User: How can a small helical binder grip diamine N-acetyltransferase at a site where aromatic and aliphatic side chains lie among charged ones?

Target: MKLNVRIADINNWHDLVSLSVDKSQLDYIESNALSIAESKFITAWVPVGIYDENSLIGFAMYGRLEDDRIWLDRFMIDSKYQGKGYGKASLDFLVNHLKNEYNCDELYLSIFEDNKMAIKLYKDFGFEFNGELDYGGEKVMVLKSN

Starting binder: SNEELEFIIAVLFIAIKNVPPRSYDIALFVLKSARKELEKSKEMDEEEKEEHLKILIDQEEVFEKKVEKNDKKGGGKKGKRRRKR

Predicted starting complex, target first:
Amino acid sequence: MKLNVRIADINNWHDLVSLSVDKSQLDYIESNALSIAESKFITAWVPVGIYDENSLIGFAMYGRLEDDRIWLDRFMIDSKYQGKGYGKASLDFLVNHLKNEYNCDELYLSIFEDNKMAIKLYKDFGFEFNGELDYGGEKVMVLKSN
Amino acid sequence: SNEELEFIIAVLFIAIKNVPPRSYDIALFVLKSARKELEKSKEMDEEEKEEHLKILIDQEEVFEKKVEKNDKKGGGKKGKRRRKR
């Protein structure tokens, strides 16, 4: 795998909005189209395609928000690439990318409590619940650097 | 810029086709924001601008009703601009 990210733009957005998850996952994530549209008015959000070399395999949105925290959000792997190790590999890539880009010691995400598979992925990676809720009622997880 | 606004509108029209109830507030926010930017634009062809505005205004009204219904059911929980779902 040679993972990289590319910012959503006029040239790739059609491909990004065509990515799909299984129907059971739709309850946990906004559509990529809505995320891209939101990012145009909340400019702290950075929407990206996740590529293995030139193959588009997923999507994420991240950024530094008003709380000065770095949030990793809207992370998804396209259904045809699921079950092949891309979730873990993409998370590893994104974490390192974000730490370098923002020079930060902590990365934040929030998650629905019943999203067991995503929670397991994040916990296995080293994210831990910090006792907070976001304004939407999702539980907050934090990854701390040593 | 005109190119950026065309891009936003194109993406938004796809985005609003299948919005789950938990995201009605984000969709409404983006619709309102896009309408305001389009109203300010001097660069877009006037006929095209009016066509897009008609659609944005109609959809804004649709999503205002969706948010209102959802608030009555959900007891006032609202979305956030920060890290929306």
């Amino acid at each position: 795998m040679k993972l990289n990210v590319r910012i959503a733009d006029i040239n790739n957005w059609h491909d990004l909005v065509s990515l799909s998850v299984d129907k059971s996952q739709l309850d946990y994530i906004e559509s990529n189209a809505l995320s891209i549209a939101e990012s145009k008015f909340i400019t702290a959000w950075v929407p990206v395609g996740i590529y293995d070399e030139n193959s588009l395999i997923g999507f994420a949105m991240y950024g530094r928000l008003e709380d000065d925290r770095i949030w990793l959000d809207r992370f998804m792997i396209d259904s045809k690439y699921q079950g092949k190790g891309y979730g873990k590999a993409s998370l590893d890539f994104l974490v390192n990318h974000l730490k370098n880009e923002y020079n930060c010691d902590e990365l934040y995400l929030s998650i629905f409590e019943d999203n067991k598979m995503a929670i397991k992925l994040y916990k296995d990676f080293g994210f831990e619940f910090n006792g907070e809720l976001d304004y939407g009622g999702e539980k907050v997880m934090v990854l701390k650097s040593n | 810029s005109n190119e950026e606004l065309e891009f936003i509108i194109a993406v938004l029209f796809i985005a609003i086709k299948n919005v789950p109830p938990r995201s009605y507030d984000i969709a409404l926010f983006v619709l309102k924001s896009a309408r305001k930017e389009l109203e300010k634009s001097k660069e877009m062809d006037e006929e095209e601008k009016e066509e897009h505005l008609k659609i944005l205004i109609d959809q804004e009204e649709v999503f205002e009703k969706k948010v209102e219904k959802n608030d009555k059911k959900g007891g006032g929980k609202k979305g956030k601009r920060r890290r929306k779902r």

Reply: It has to cover nonpolar surface while leaving nearby charges access to water or a partner. The binder's first helix lies against target Trp13, Ala33 and Lys40, and its second against Leu34, Glu38 and Phe41. The connecting loop reaches target Glu30, and a basic tail trails beyond. All structures and outcomes here are predictions, not measurements.

User: Taking that design as the parent, what do V11D, K77N, R82W and K84Y do?

Reply: Predicted binding is about unchanged, so the parent stays. Binder Val11 packs against target Trp13, Ala33 and Ile36. Asp11 keeps those contacts and adds hydrogen bonds to Trp13 and the Ala37 backbone, which may offset the cost of burying a carboxylate. In the tail, Trp82 finds target Asp67 and Tyr84 finds Ile42.

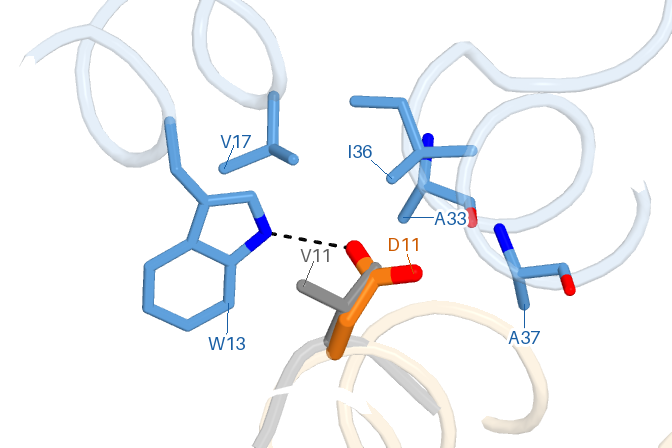
V11D beside target Trp13, Ala33, Ile36 and Ala37, with the old side chain gray, the new one orange and target residues blue. In every panel, a dashed line is a polar contact in that particular model; a bond that most other predictions lack is treated as absent in the text.

User: What about R82M with K84Y?

Reply: The pair is predicted to leave binding much as it is. Both original tail residues only graze the target. Met82 now rests on target Tyr135, while Tyr84 finds no lasting partner.

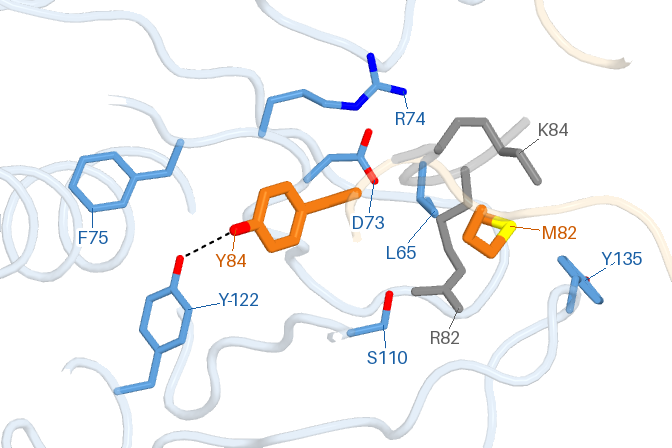
R82M and K84Y, with the old binder overlaid on the new pose, near target Arg74 and Tyr135.

User: And A15M, A27R, F29L and K77H?

Reply: This variant is predicted to weaken binding sharply. It has no reliable modelled placement, so new contacts cannot be read. In the parent, Ala15 sits against target Ala33 and Leu34, and Phe29 covers target Phe41 and Ile42. Methionine may crowd the first spot, or leucine fit the second poorly, but no replacement is isolated.

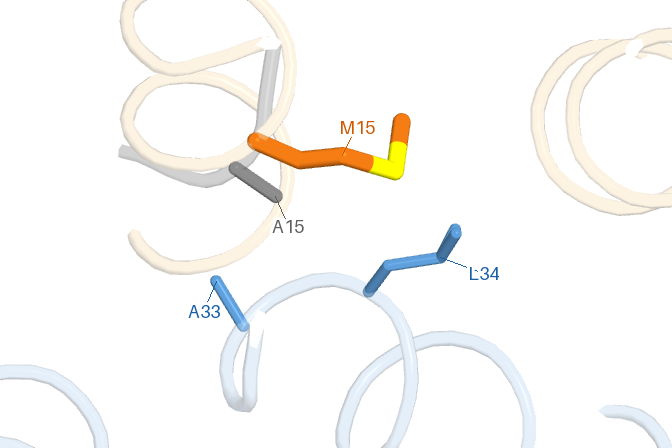
A15M with target Ala33 and Leu34.

User: How do I8W and V30I fare?

Reply: They are predicted to weaken binding and are dropped. Trp8 still meets target Lys40 and Phe41, and Ile30 keeps valine's partners, target Ala37, Glu38 and Phe41. However, binder Phe7 loses target Lys40, and binder Ile26 loses Leu34. The added bulk may disturb how the helices sit.

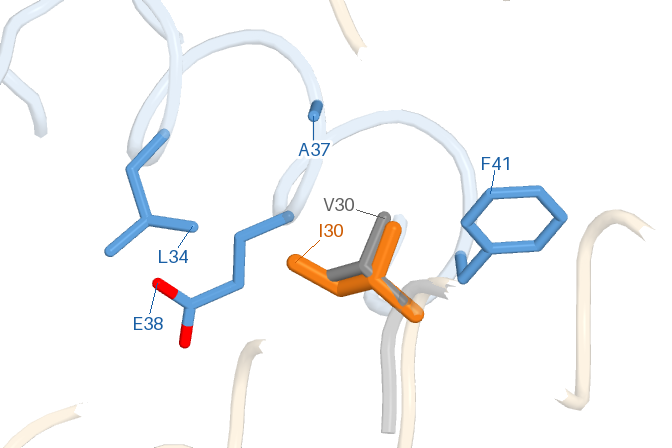
V30I among target Leu34, Ala37, Glu38 and Phe41.

User: Suppose V30I comes with K80S instead?

Reply: No real change in binding is predicted. Ile30 makes the same contacts, binder Ile26 again loses target Leu34, and Ser80 takes lysine's place against target Tyr135. Since V30I is tolerated here, I8W is the likelier cause of the previous setback.

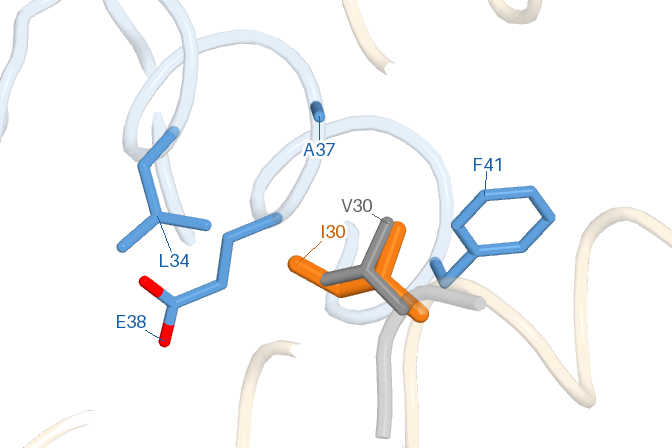
V30I beside target Ala37, Glu38 and Phe41.

User: What happens with K80R and R85L?

Reply: Predicted binding stays level, and the starting design remains the parent. Arg80 only brushes target Tyr135, which lysine packs against, and neither residue at the binder's last position engages the target steadily.

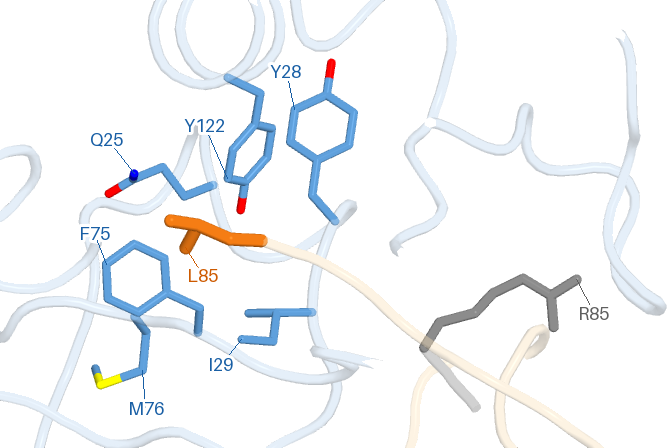
R85L, with the old binder overlaid on the new pose, near target Tyr28, Ile29 and Phe75.

User: What about I14E, I26L, S33N and R81P?

Reply: Together they are predicted to strengthen binding, and this variant becomes the parent. In the first helix, Glu14 keeps isoleucine's contact with target Trp13 and adds Ala33; its methylenes can pack while its charge presumably stays in water. In the second, Leu26 retains target Leu34 and Glu38, and Asn33 retains Phe41. Pro81 gives a previously unengaged tail position a contact with target Ile42. The credit cannot be divided among the four.

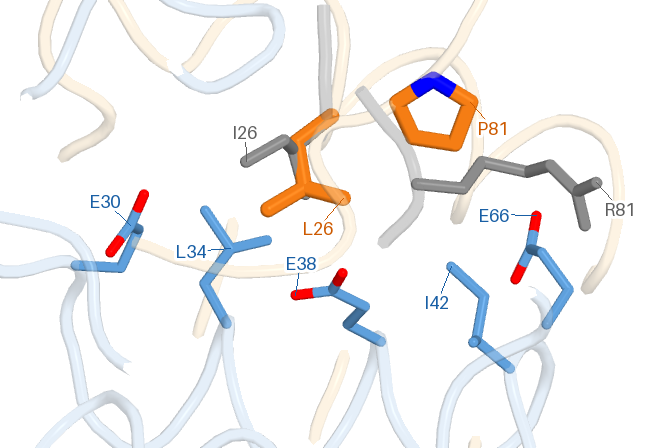
R81P and I26L with target Leu34, Glu38 and Ile42.

User: From this parent, what do E4P, I8V, F29G and R83Q do?

Reply: The set is predicted to weaken binding, so it is discarded. Pro4 gives up glutamate's salt bridge to target Lys40, and Gly29 abandons phenylalanine's packing on target Phe41 and Ile42. Val8 and Gln83 keep their predecessors' partners. Either loss could matter, as could putting proline and glycine into helices.

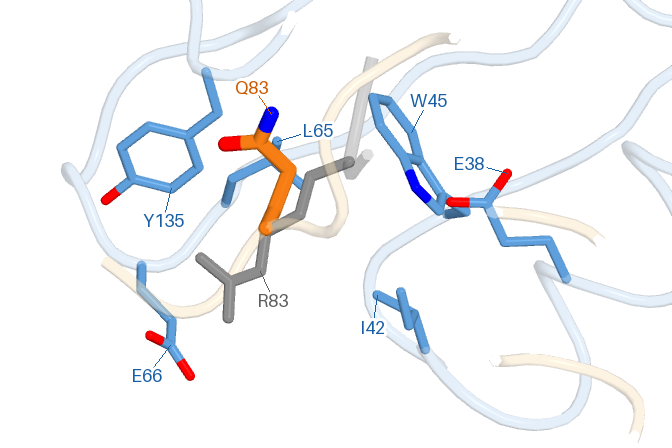
R83Q near target Leu65 and Glu66.

User: And A10S with K84V?

Reply: These make little difference to predicted binding. Ser10 lies against target Trp13 as alanine does, so a small polar group seems acceptable there. Binder position 84 trades target Asp134 for Ile42.

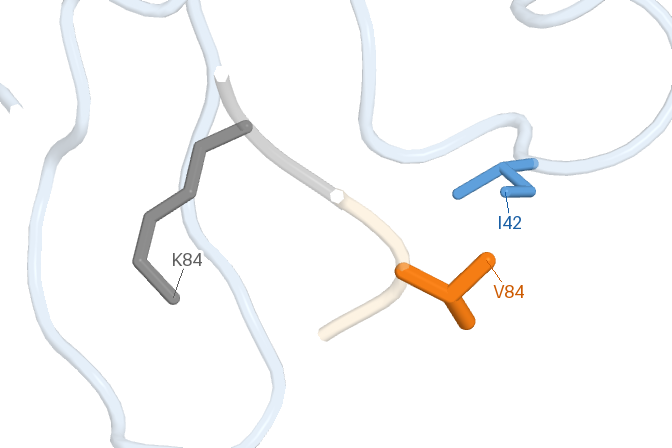
K84V, with the old binder overlaid on the new pose, beside target Ile42.

User: How does the tail respond to R82E and R83F?

Reply: Binding is predicted to hold steady. Arg82's salt bridges to target Glu30 and Glu138 give way to Glu82 packing on Tyr135, and Phe83 touches target Glu66 instead of Leu65. Tolerance of a charge reversal suggests that those exposed bridges contribute little.

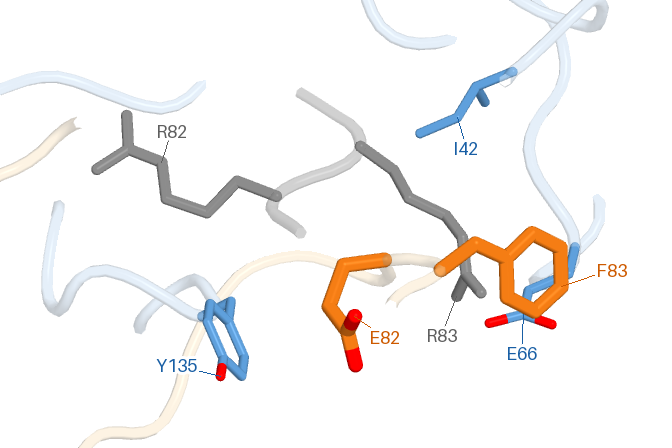
R82E and R83F, with the old binder overlaid on the new pose, near target Glu66 and Tyr135.

User: What about R22P and L26D?

Reply: The predicted effect on binding is negligible. Binder Arg22 hydrogen-bonds to the backbone of target Asp27 and Ile29 and pairs with Glu30, whereas Pro22 only packs on Phe112. Asp26 loses target Leu34 and brings its charge near Glu30 and Glu38. The binder shifts, and its Pro20 reaches target Glu30, but the contacts do not explain why such losses cost so little.

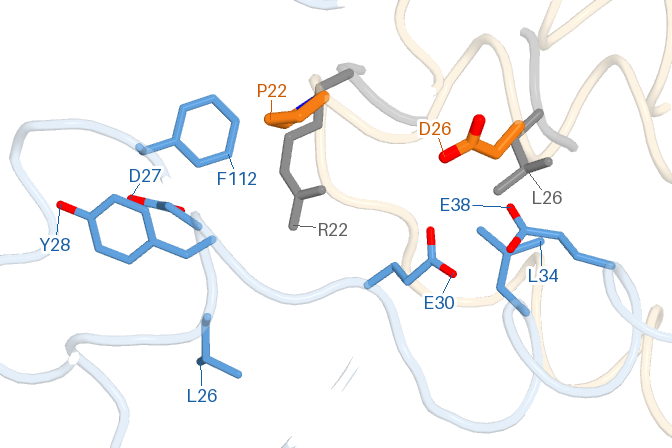
R22P and L26D with target Asp27, Glu30, Leu34, Glu38 and Phe112.

User: What do F29W and K84M bring?

Reply: They neither strengthen nor weaken predicted binding appreciably. Trp29 covers target Phe41 and Ile42 as phenylalanine does, so a larger ring appears to fit. Met84 loses lysine's contact with target Asp134.

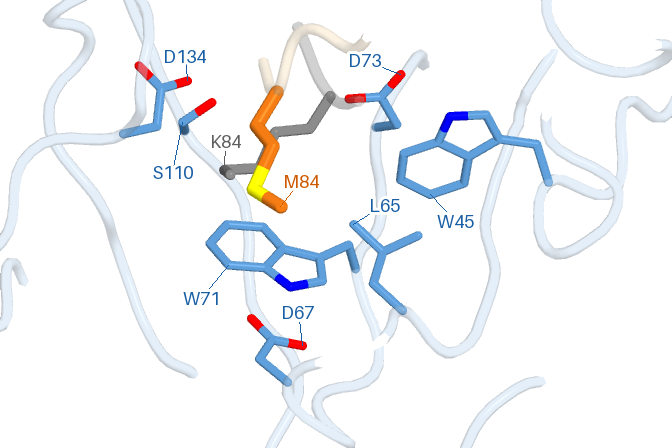
K84M near target Trp45, Leu65 and Asp134.

User: And V11I, S23N, F29W and K84E?

Reply: This variant is predicted to bind about as well as the parent. Ile11 preserves valine's contacts with target Trp13, Ala33, Ile36 and Ala37, and Trp29 again covers Phe41 and Ile42. Asn23 packs on target Leu34, which serine only skims, while Glu84 hardly engages anything.

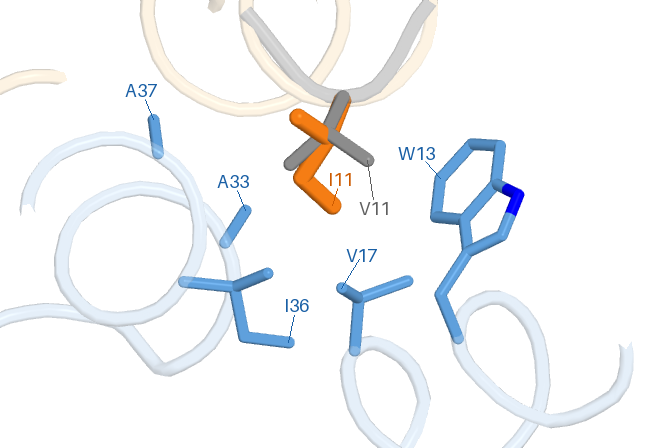
V11I among target Trp13, Ala33, Ile36 and Ala37.

User: What if R82Q and R83Q neutralize part of the tail?

Reply: Predicted binding scarcely moves, and the parent stands. Gln82 exchanges arginine's salt bridges for contact with target Asp134, and Gln83 leaves target Leu65. The tail's partners keep changing, as expected of a flexible segment.

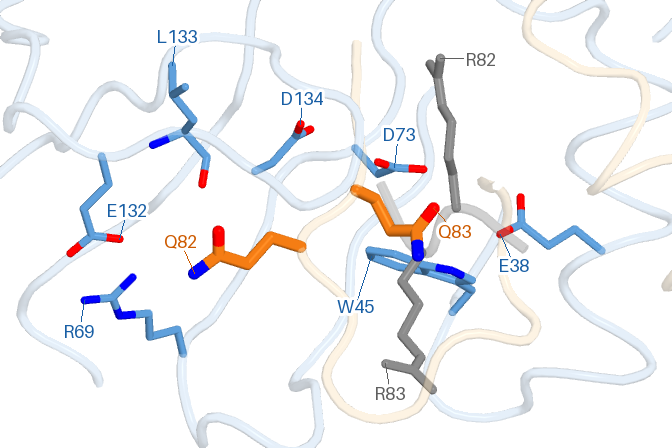
R82Q and R83Q near target Glu38, Trp45 and Asp134.

User: How do L12D, E14V, A15F and E37I fare?

Reply: They are predicted to weaken binding greatly. Val14 loses target Trp13, and Phe15 keeps Leu34 but loses Ala33. Asp12 makes no lasting contact, though Ile37 gains target Phe41. Further along the first helix, binder Phe7 loses target Asp9 and Ile10, and Ile8 loses Lys40. A ring at position 15 may pry this helix away, which would fit the A15M variant, but neither isolates that position.

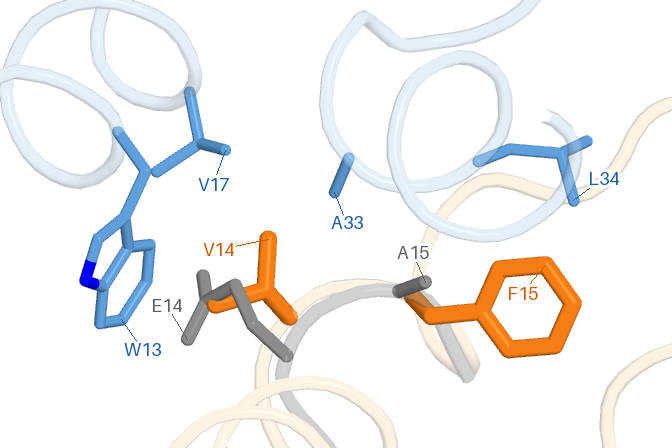
E14V and A15F with target Trp13, Val17, Ala33 and Leu34.

User: What about V11A with F29G?

Reply: A large loss of binding is predicted. Ala11 reaches only target Trp13, giving up Ala33, Ile36 and Ala37, while Gly29 again leaves Phe41 and Ile42. Both helices lose packing. The drop exceeds that of the earlier F29G variant, hinting that position 11 needs more than a methyl group.

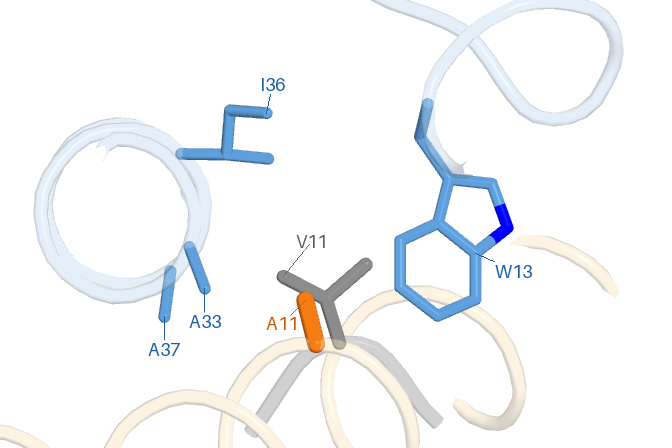
V11A with target Trp13, Ala33, Ile36 and Ala37.

User: And E6R, I16V, D58E and K84M?

Reply: Binding is predicted to be essentially the same. Binder positions 6, 16 and 58 lie in helices but make no sustained target contact before or after. Met84 leaves target Asp134 and just grazes Leu65.

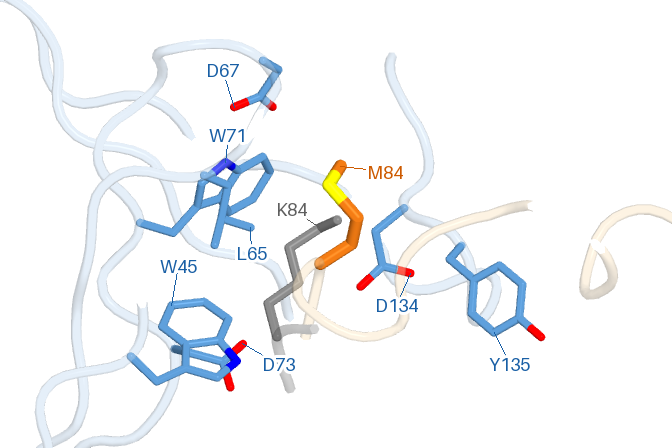
K84M near target Leu65, Asp134 and Tyr135.

User: What do P20L and V30L do?

Reply: The pair is predicted to strengthen binding and is carried forward. In the binder's loop, Leu20 packs on target Glu30, where proline has no steady contact. Leu30 keeps valine's partners, target Ala37, Glu38 and Phe41. Binder Ser23 also gains a hydrogen bond to target Glu30, and Glu14 reaches Val17. Removing proline may let the loop settle, and leucine suits a helix better than valine or isoleucine, but neither replacement is tested alone.

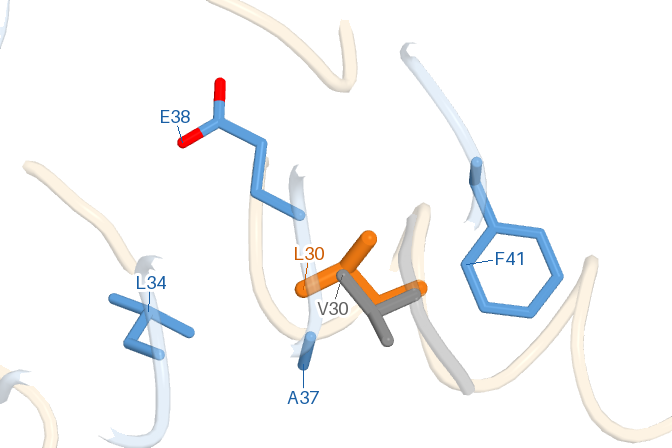
V30L among target Leu34, Ala37, Glu38 and Phe41.

User: Which design comes out best?

Reply: That last variant, which carries I14E, P20L, I26L, V30L, S33N and R81P. It is predicted to bind more strongly than the starting design, with a confidently modelled interface.

Final binder: SNEELEFIIAVLFEAIKNVLPRSYDLALFLLKNARKELEKSKEMDEEEKEEHLKILIDQEEVFEKKVEKNDKKGGGKKGKPRRKR

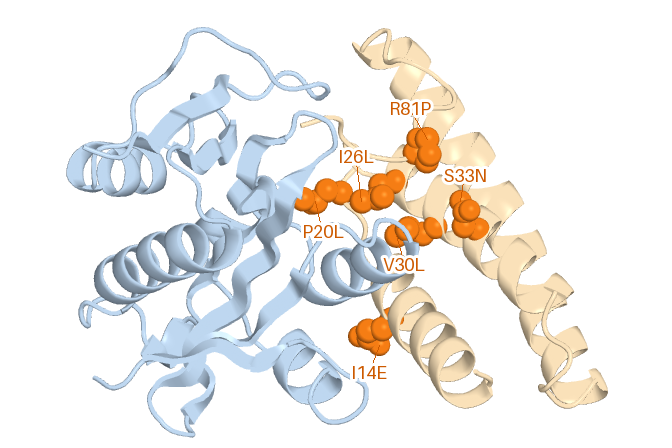
The final complex, with the target pale blue, the binder pale orange and side chains that differ from the start as orange spheres.

User: What does this target want from a binder?

Reply: The predictions favor two closely fitted helices over the target patch running from Trp13 to Phe41 and Ile42. On the binder's first helix, that means Phe7 against target Trp13, isoleucine at 8, a medium-sized side chain at 11, and small residues at 10 and 15. On the second, they favor an aromatic ring at 29 and leucine at 30.

Around the rim, the best design has Glu4 pairing with target Lys40, Glu14 lying along Trp13, and Leu20, Arg22 and Ser23 gathered at target Glu30, although Arg22 appears replaceable. Most tail replacements make little predicted difference.

The changes to avoid, inferred from variants with several replacements, are added bulk at binder positions 8 and 15, alanine at 11, and glycine at 29.